The starting design was a 91-residue minibinder that sat against a 4Fe-4S single cluster domain-containing protein from Aeromicrobium. Its third and fourth strands paired with target strands through backbone hydrogen bonds, and its helix lay across a largely hydrophobic surface. All structures and binding effects described here were computed, not measured.

Target sequence: MVAAAELSVHRLAAPITSLGPGRRAGLWVQGCSIGCAGCASTDTWDGADGQRLPVSTLARQVADLLDGEALDGLTISGGEPFQQADALADCLDLLRAAGALADRDVLVFTGYAAPRARRLSTRLWEHADAVVAGPYRADQPGDGWLRASGNQQLLHLTPLGHERFVDPERATTVNVTVSGGSLVMAGLPAAGDLDRFRAEMSRRGIDFPEVSWQS

Starting design: MKKIKKYFFSYGGIDISLTGIKYSEDEPRKFLIEIQAKNKEDALVIFAEMMLAFSEIFKERKKENKKSDKPEKFIMNINVDGEEYTYEYKD

Predicted starting complex, target first:
């Protein structure tokens, strides 16, 4: 009703490449009453911990990121987006009116099952090109991409969603930077790969000491 | 704050220091390897050995992944002094 509708936000960041295709803006909302066991984002559960922003302010910030970083899409996650669905839909309306989402897809993560998320807000649901729906369940392996656990469902809701959210090639990626004499390598290996790497490097004459697990 | 120790090796006349291999159990098994050599040429020699080591890992992974109906790719993204390359390991 009042023009000062607000959204509780945990984080806005770009570019993000791990939560959808291409380069993305990531919007994590604050507040979640679902409380999935083993959830990696528990710091987003308490709605009082977020920054409350007017929807018009947030829309401007997101538009600036999308244009300034030449991003391909917007990913909405965090706590539970469908618990702030009206504010998010208002924000998305503003972004579309400004042309900020032209040829840019919208991906939404929700801990609700798809039928329930859709019933909670048709407005937010219809803004999405793709949705990952369902609570996180630590005992069900994910797909190594967007579904963190196997019970979750990836839904393509629009032609753009069908175009952009094609199952990725299954890939292991390692990143290497060499700058001067400095060599830094990082990646997402399968279990056992590091042991094999250590053994193979030892055969080549370079021993890597015991792996440190301390965080 | 994590305690970081350095280890020193000499490989074919190339002196390096490294921190060992670190990884996290809390997310998709992220690892980090940090090596310091005297100069870029020495670092690149060590990198070449690491590329060969990963080639052997890729061969073994393919044998173990025959249960998958999708081919698995093994990709290395390389940045040398700001220049970027992508290398895909293949049979």

Design 1 changed the binder's helix, E to D at position 64 and N to I at position 65. E64 had formed a salt bridge with target R196, while N65 only grazed target R170. The pair was computed to be highly unfavorable, and no reliable binding mode emerged. The shorter acid may have struggled to reach the arginine.

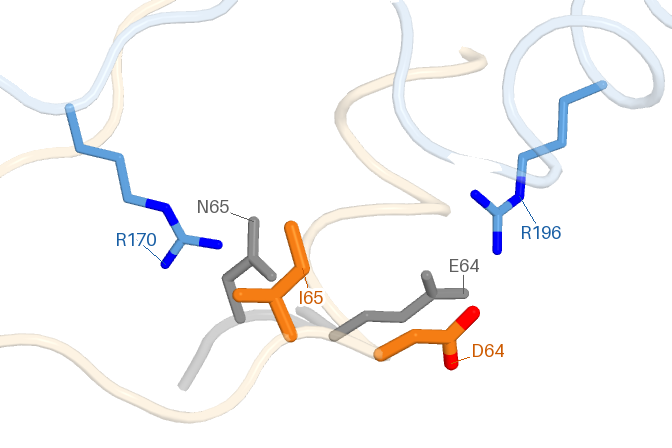
E to D at position 64 and N to I at position 65 near target R170 and R196, with old side chains gray, new ones orange and target residues blue. Dashes in these pictures mark polar contacts in a single prediction; the discussion ignores those that don't recur across predictions.

Design 2 tried L to P at position 18 and I to W at position 57. Strand residue L18 had touched target F208, and helical I57 had met target D193, R196 and F197. This was expected to be a much weaker binder than the starting design, and could not be placed with confidence. Proline can disrupt a strand and tryptophan could crowd the helix contact, so either might have been responsible.

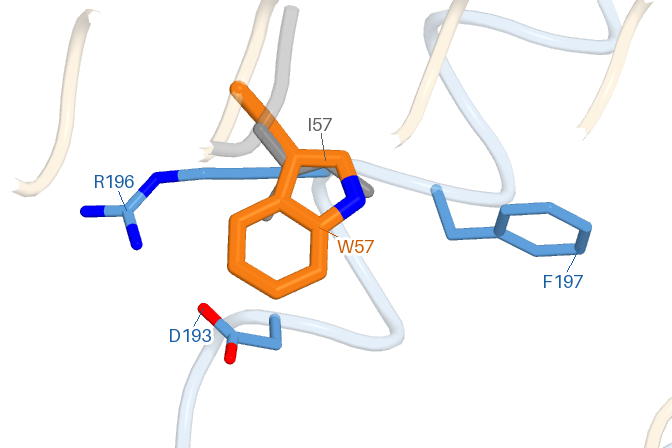
I to W at position 57 beside target D193, R196 and F197.

Design 3 combined R to E at position 61 with I to Q at position 75. From the helix, R61 had hydrogen-bonded to target T172 and formed a salt bridge with target D193; I75 had paired its backbone with target T172 and V174. The result was computed to be strongly unfavorable, with no dependable model of the complex. An acid facing D193 plausibly turned attraction into repulsion, though the glutamine may also have contributed.

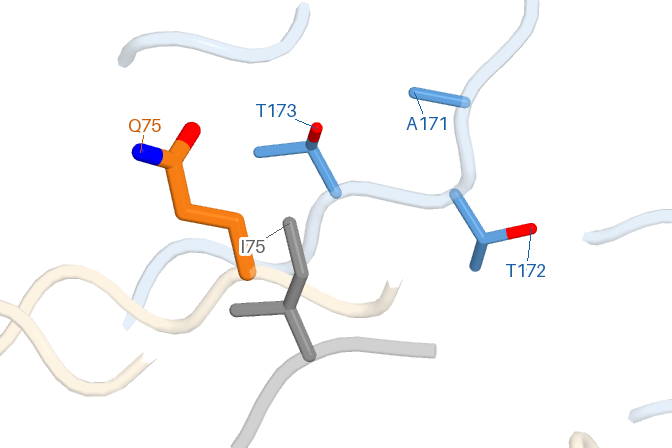
I to Q at position 75 beside target A171, T172 and T173.

Design 4 carried Y to V at position 23 and F to W at position 54. Loop residue Y23 had rested on target L194 and W213, and helical F54 on target V174, M185 and F197. This one was expected to be a stronger binder and became the best design so far, with both replacements carried forward. V23 retained W213 and made a backbone hydrogen bond to target S212. W54 kept the old contacts and added target D193, suggesting that the larger ring filled the space better, although its effect was not isolated.

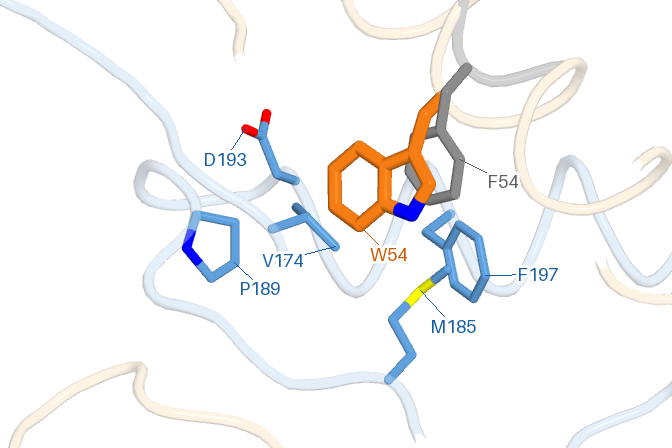
F to W at position 54 among target V174, M185, P189, D193 and F197.

Design 5 made two changes in the pairing strands, Q to E at position 36 and I to V at position 78. Q36 had hydrogen-bonded to the backbone of target G181 and touched target S182; I78 only brushed target V176. Against design 4, this was computed to be very unfavorable. E36 lost the hydrogen bond, V78 remained marginal, and the binder shifted, losing backbone bonds from its I21 to target E210 and S212. The contacts did not reveal which replacement drove the shift.

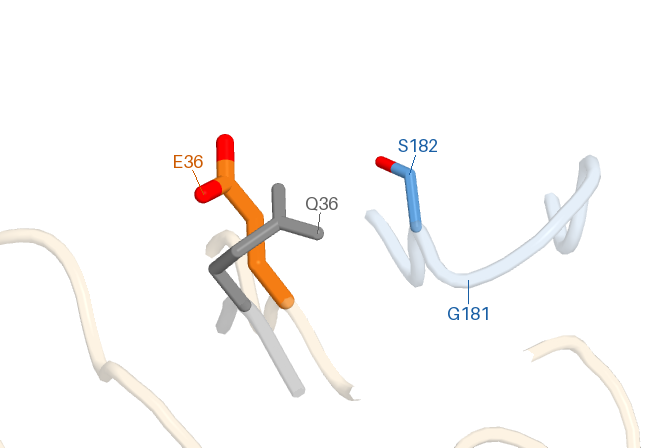
Q to E at position 36 next to target G181 and S182.

In design 6 the replacements were M to R at position 50 and N to P at position 77. Helical M50 had nestled among target L183, M185, F197 and M201, and N77 had paired with the backbone of target V174 and V176 while hydrogen-bonding to target N175. A far weaker binder was expected, and no convincing complex was found. Arginine would put charge into a greasy pocket, and proline lacks the backbone NH used in strand pairing.

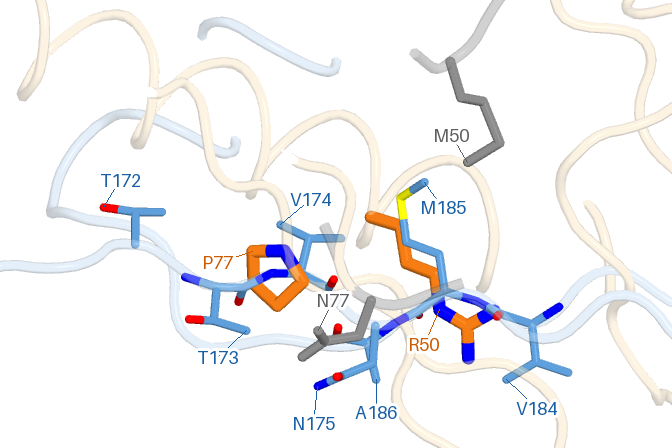
M to R at position 50 and N to P at position 77, with target T172 to N175 and V184 to A186.

Design 7 used M to I at position 50 and E to L at position 72. M50 had occupied that hydrophobic pocket, while loop residue E72 had a salt bridge to target R170 and a hydrogen bond to target T172. The combination was computed to be favorable, and it succeeded design 4 as the best design so far. I50 touched target L183, F197 and M201, whereas L72 hardly reached R170. A compact hydrophobe may have suited the pocket, and the polar contacts of E72 appeared dispensable.

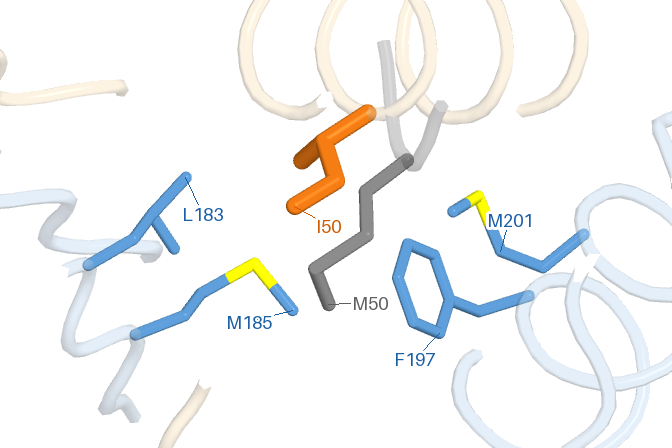
M to I at position 50 among target L183, M185, F197 and M201.

Design 8 introduced F to L at position 31, E to L at position 49, E to Q at position 60 and L to P at position 72. Strand residue F31 had covered target V174, M185 to P189 and L194, and helical E49 had a salt bridge with target R204. E60 and L72 only skimmed target R196 and R170, respectively. It was expected to be a weaker binder than design 7. L31 kept its backbone bond and reached target W213, but lost target V174, A186 and L188. L49 lay against target R204 and I206, Q60 hydrogen-bonded to target E200, and P72 stayed peripheral. Losing the broad ring and the charge pair may have outweighed the gains.

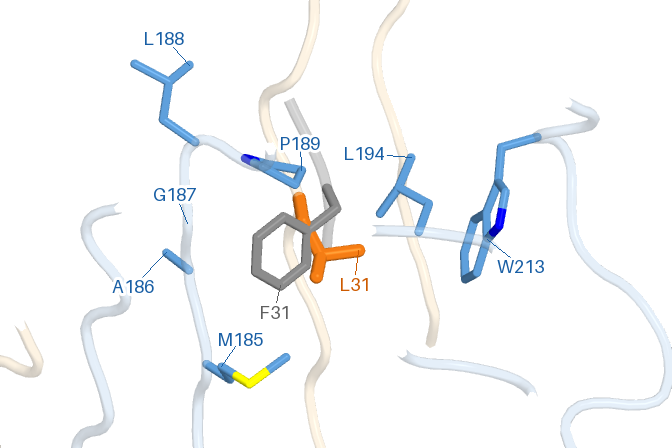
F to L at position 31 with target M185 to P189, L194 and W213.

Design 9 paired I to L at position 21 with N to D at position 77. In the second strand, I21 had touched target L194, F208, V211 and W213 and bonded to the backbone of target E210 and S212. N77 had paired with the target strand around N175. The change was computed to be roughly neutral, so design 7 stayed. The binder shifted, leaving L21 with only W213, while D77 kept the pairing and hydrogen-bonded to target T17 and T172. Gains and losses may have cancelled.

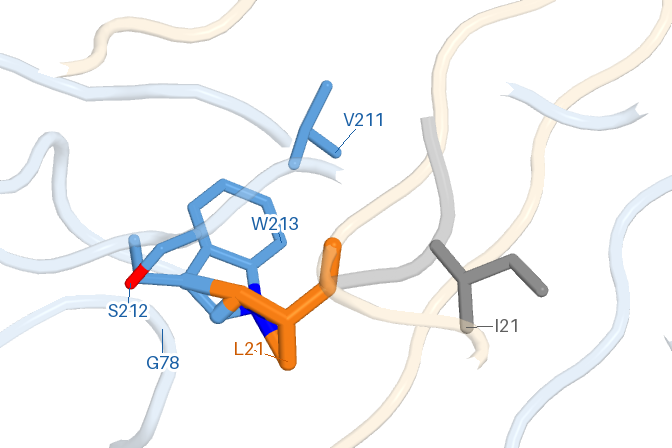
I to L at position 21 near target G78, V211, S212 and W213.

Design 10 brought together K to F at position 22, I to V at position 57, N to D at position 77 and D to E at position 81. Strand residue K22 had scarcely met target S212, I57 had touched target R196 and F197, and N77 had its strand contacts. Loop residue D81 had bonded to the backbone of target V178 and G180. This was expected to be a stronger binder than design 7 and became the best design so far, with all four replacements kept.

In a shifted pose, F22 lay among target L194, R198, P209, E210 and V211. V57 added target D193, D77 again reached target T17 and T172, and E81 added target S179. The new aromatic contact was a plausible contributor, since D77 had already appeared without a net gain, but no replacement was tested alone.

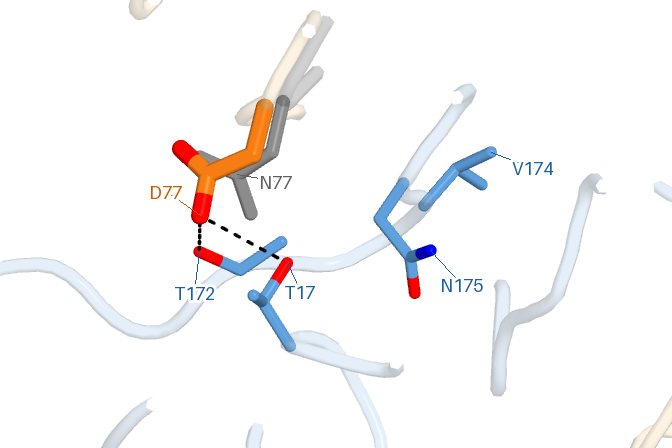
N to D at position 77 with target T17, T172, V174 and N175.

Design 11 had Y to K at position 7, L to I at position 18, E to S at position 25 and Q to E at position 36. Y7, in the first strand, had touched target P209, and L18 target F208 and P209. Loop residue E25 had grazed target Q214, and Q36 had engaged target G181 and S182. It was expected to bind about as well as design 10 and was not adopted. K7 lost P209, I18 preserved its contacts, S25 met target W213, and E36 hydrogen-bonded to target S182. Glutamate at 36 was thus tolerable here, so design 5 did not imply a general ban on it.

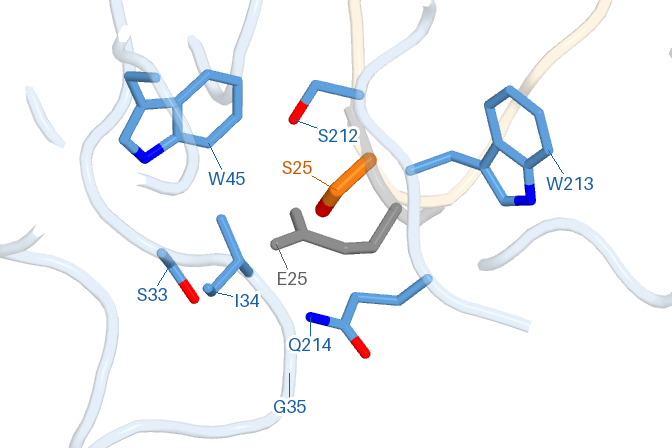
E to S at position 25 near target S33 to G35, W45 and S212 to Q214.

Design 12 made F to E at position 22, V to I at position 23, L to W at position 32 and N to D at position 39. F22 had filled the patch around target L194 and V211, and strand residue L32 had touched target R11 and W28. V23 had only brushed target V211 and W213, as had loop residue N39 with target G180 and G181. The set was computed to be strongly unfavorable. E22 left the patch for target W213, I23 made no lasting contact, W32 added target H10, and D39 stayed marginal. Trading a well-seated ring for a charge was one likely cost.

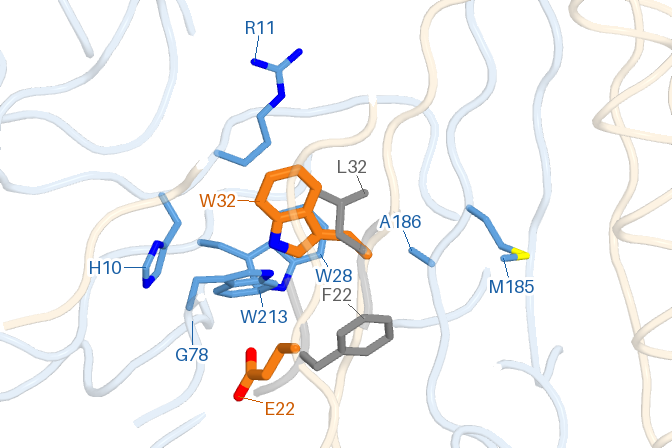
L to W at position 32 and F to E at position 22, with target H10, R11, W28, M185 and W213.

Design 13 altered one loop, E to S at position 25 and E to N at position 27. E25 had been at the fringe of target Q214, and E27 against target Y136. The computed effect was essentially neutral, leaving design 10 in place. S25 hydrogen-bonded to the backbone of target G78 and G79, and N27 touched target A148. The loop seemed able to swap partners with little consequence.

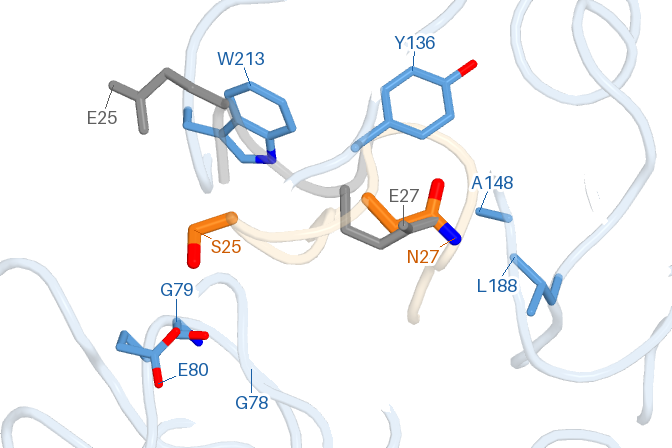
E to S at position 25 and E to N at position 27, with target G78, G79, Y136 and A148.

Design 14 tried Q to Y at position 36 and E to Y at position 60. Q36 had bonded to target G181 and touched target S182, while helical E60 had little contact with target R196. The expectation was a much weaker binder than design 10. The tyrosines lay against S182 and R196, respectively, but the G181 bond vanished and the binder moved, losing first-strand contacts with target D207 and P209. The added bulk may have displaced it.

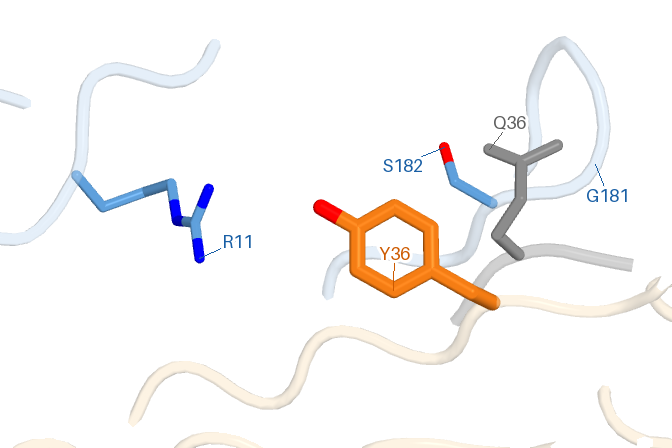
Q to Y at position 36 near target R11, G181 and S182.

Design 15 combined Y to H at position 7, L to Q at position 32, F to M at position 74 and E to H at position 88. Y7 had touched target P209, L32 target R11 and W28, and strand residue F74 target T173 and V174; E88 had no persistent partner. This was computed to be unfavorable. H7 retained P209 and H88 remained unengaged, but Q32 moved to target A186 and M74 only grazed target T172. Poorer packing along both pairing strands was a reasonable explanation.

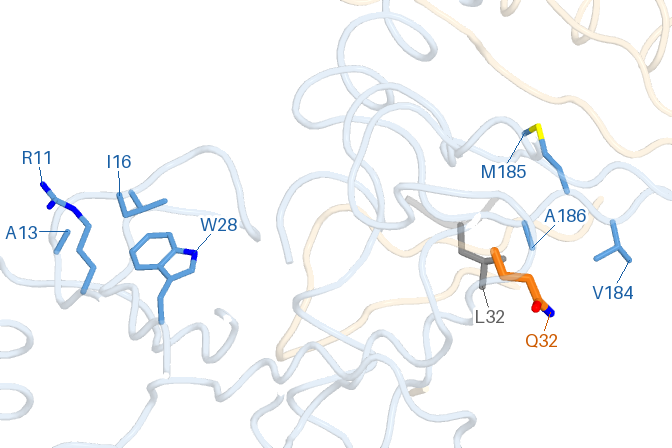
L to Q at position 32 with target R11, W28 and V184 to A186.

Design 16 restored starting residues through F to K at position 22, W to F at position 54, D to N at position 77 and E to D at position 81. F22 had occupied the patch by target L194, and W54 had touched target V174, M185, P189 and F197. D77 had bonded to target T17 and T172, and E81 had touched target S179. This was expected to be a far weaker binder than design 10. The pose shifted, K22 hardly met the target, F54 kept only M185 and F197, and the threonine and S179 contacts disappeared. That supported the value of these residues as a group without ranking them.

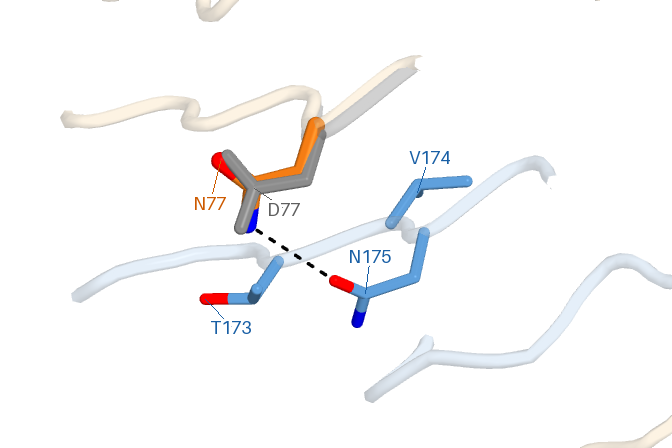
D to N at position 77 beside target T173, V174 and N175.

The best overall was design 10, which carried the replacements from designs 4 and 7 along with its own. It had a confidently modelled interface and was expected to be a much stronger binder than the starting design.

Final design: MKKIKKYFFSYGGIDISLTGIFVSEDEPRKFLIEIQAKNKEDALVIFAEIMLAWSEVFKERKKENKKSDKPLKFIMDINVEGEEYTYEYKD

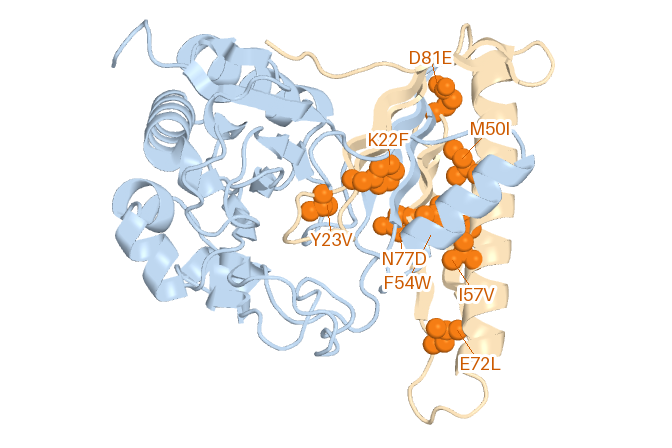
The final complex, with the target pale blue, the binder pale orange and side chains that differ from the start as orange spheres.

For this target, the predictions favored backbone pairing on two fronts: binder positions 31 to 37 along target G181 to G187, and positions 75 to 81 along target T173 to V178. They favored a hydrophobic helix face over target M185, F197 and M201, with isoleucine at 50, tryptophan at 54 and a small aliphatic residue at 57. The best design also had phenylalanine at 22, 31 and 74, leucine at 32, and an aspartate at 77 that reached nearby threonines. Around that core, binder E49, R61 and E64 complemented target R204, D193 and R196, while loop positions 25 and 27 were more forgiving.

Because replacements always came in groups, the cautions were inferences too. The predictions argued against proline in interface strands, charge at 22 or 50, bulky rings at 36 or 57, and disturbing the helix's salt bridges.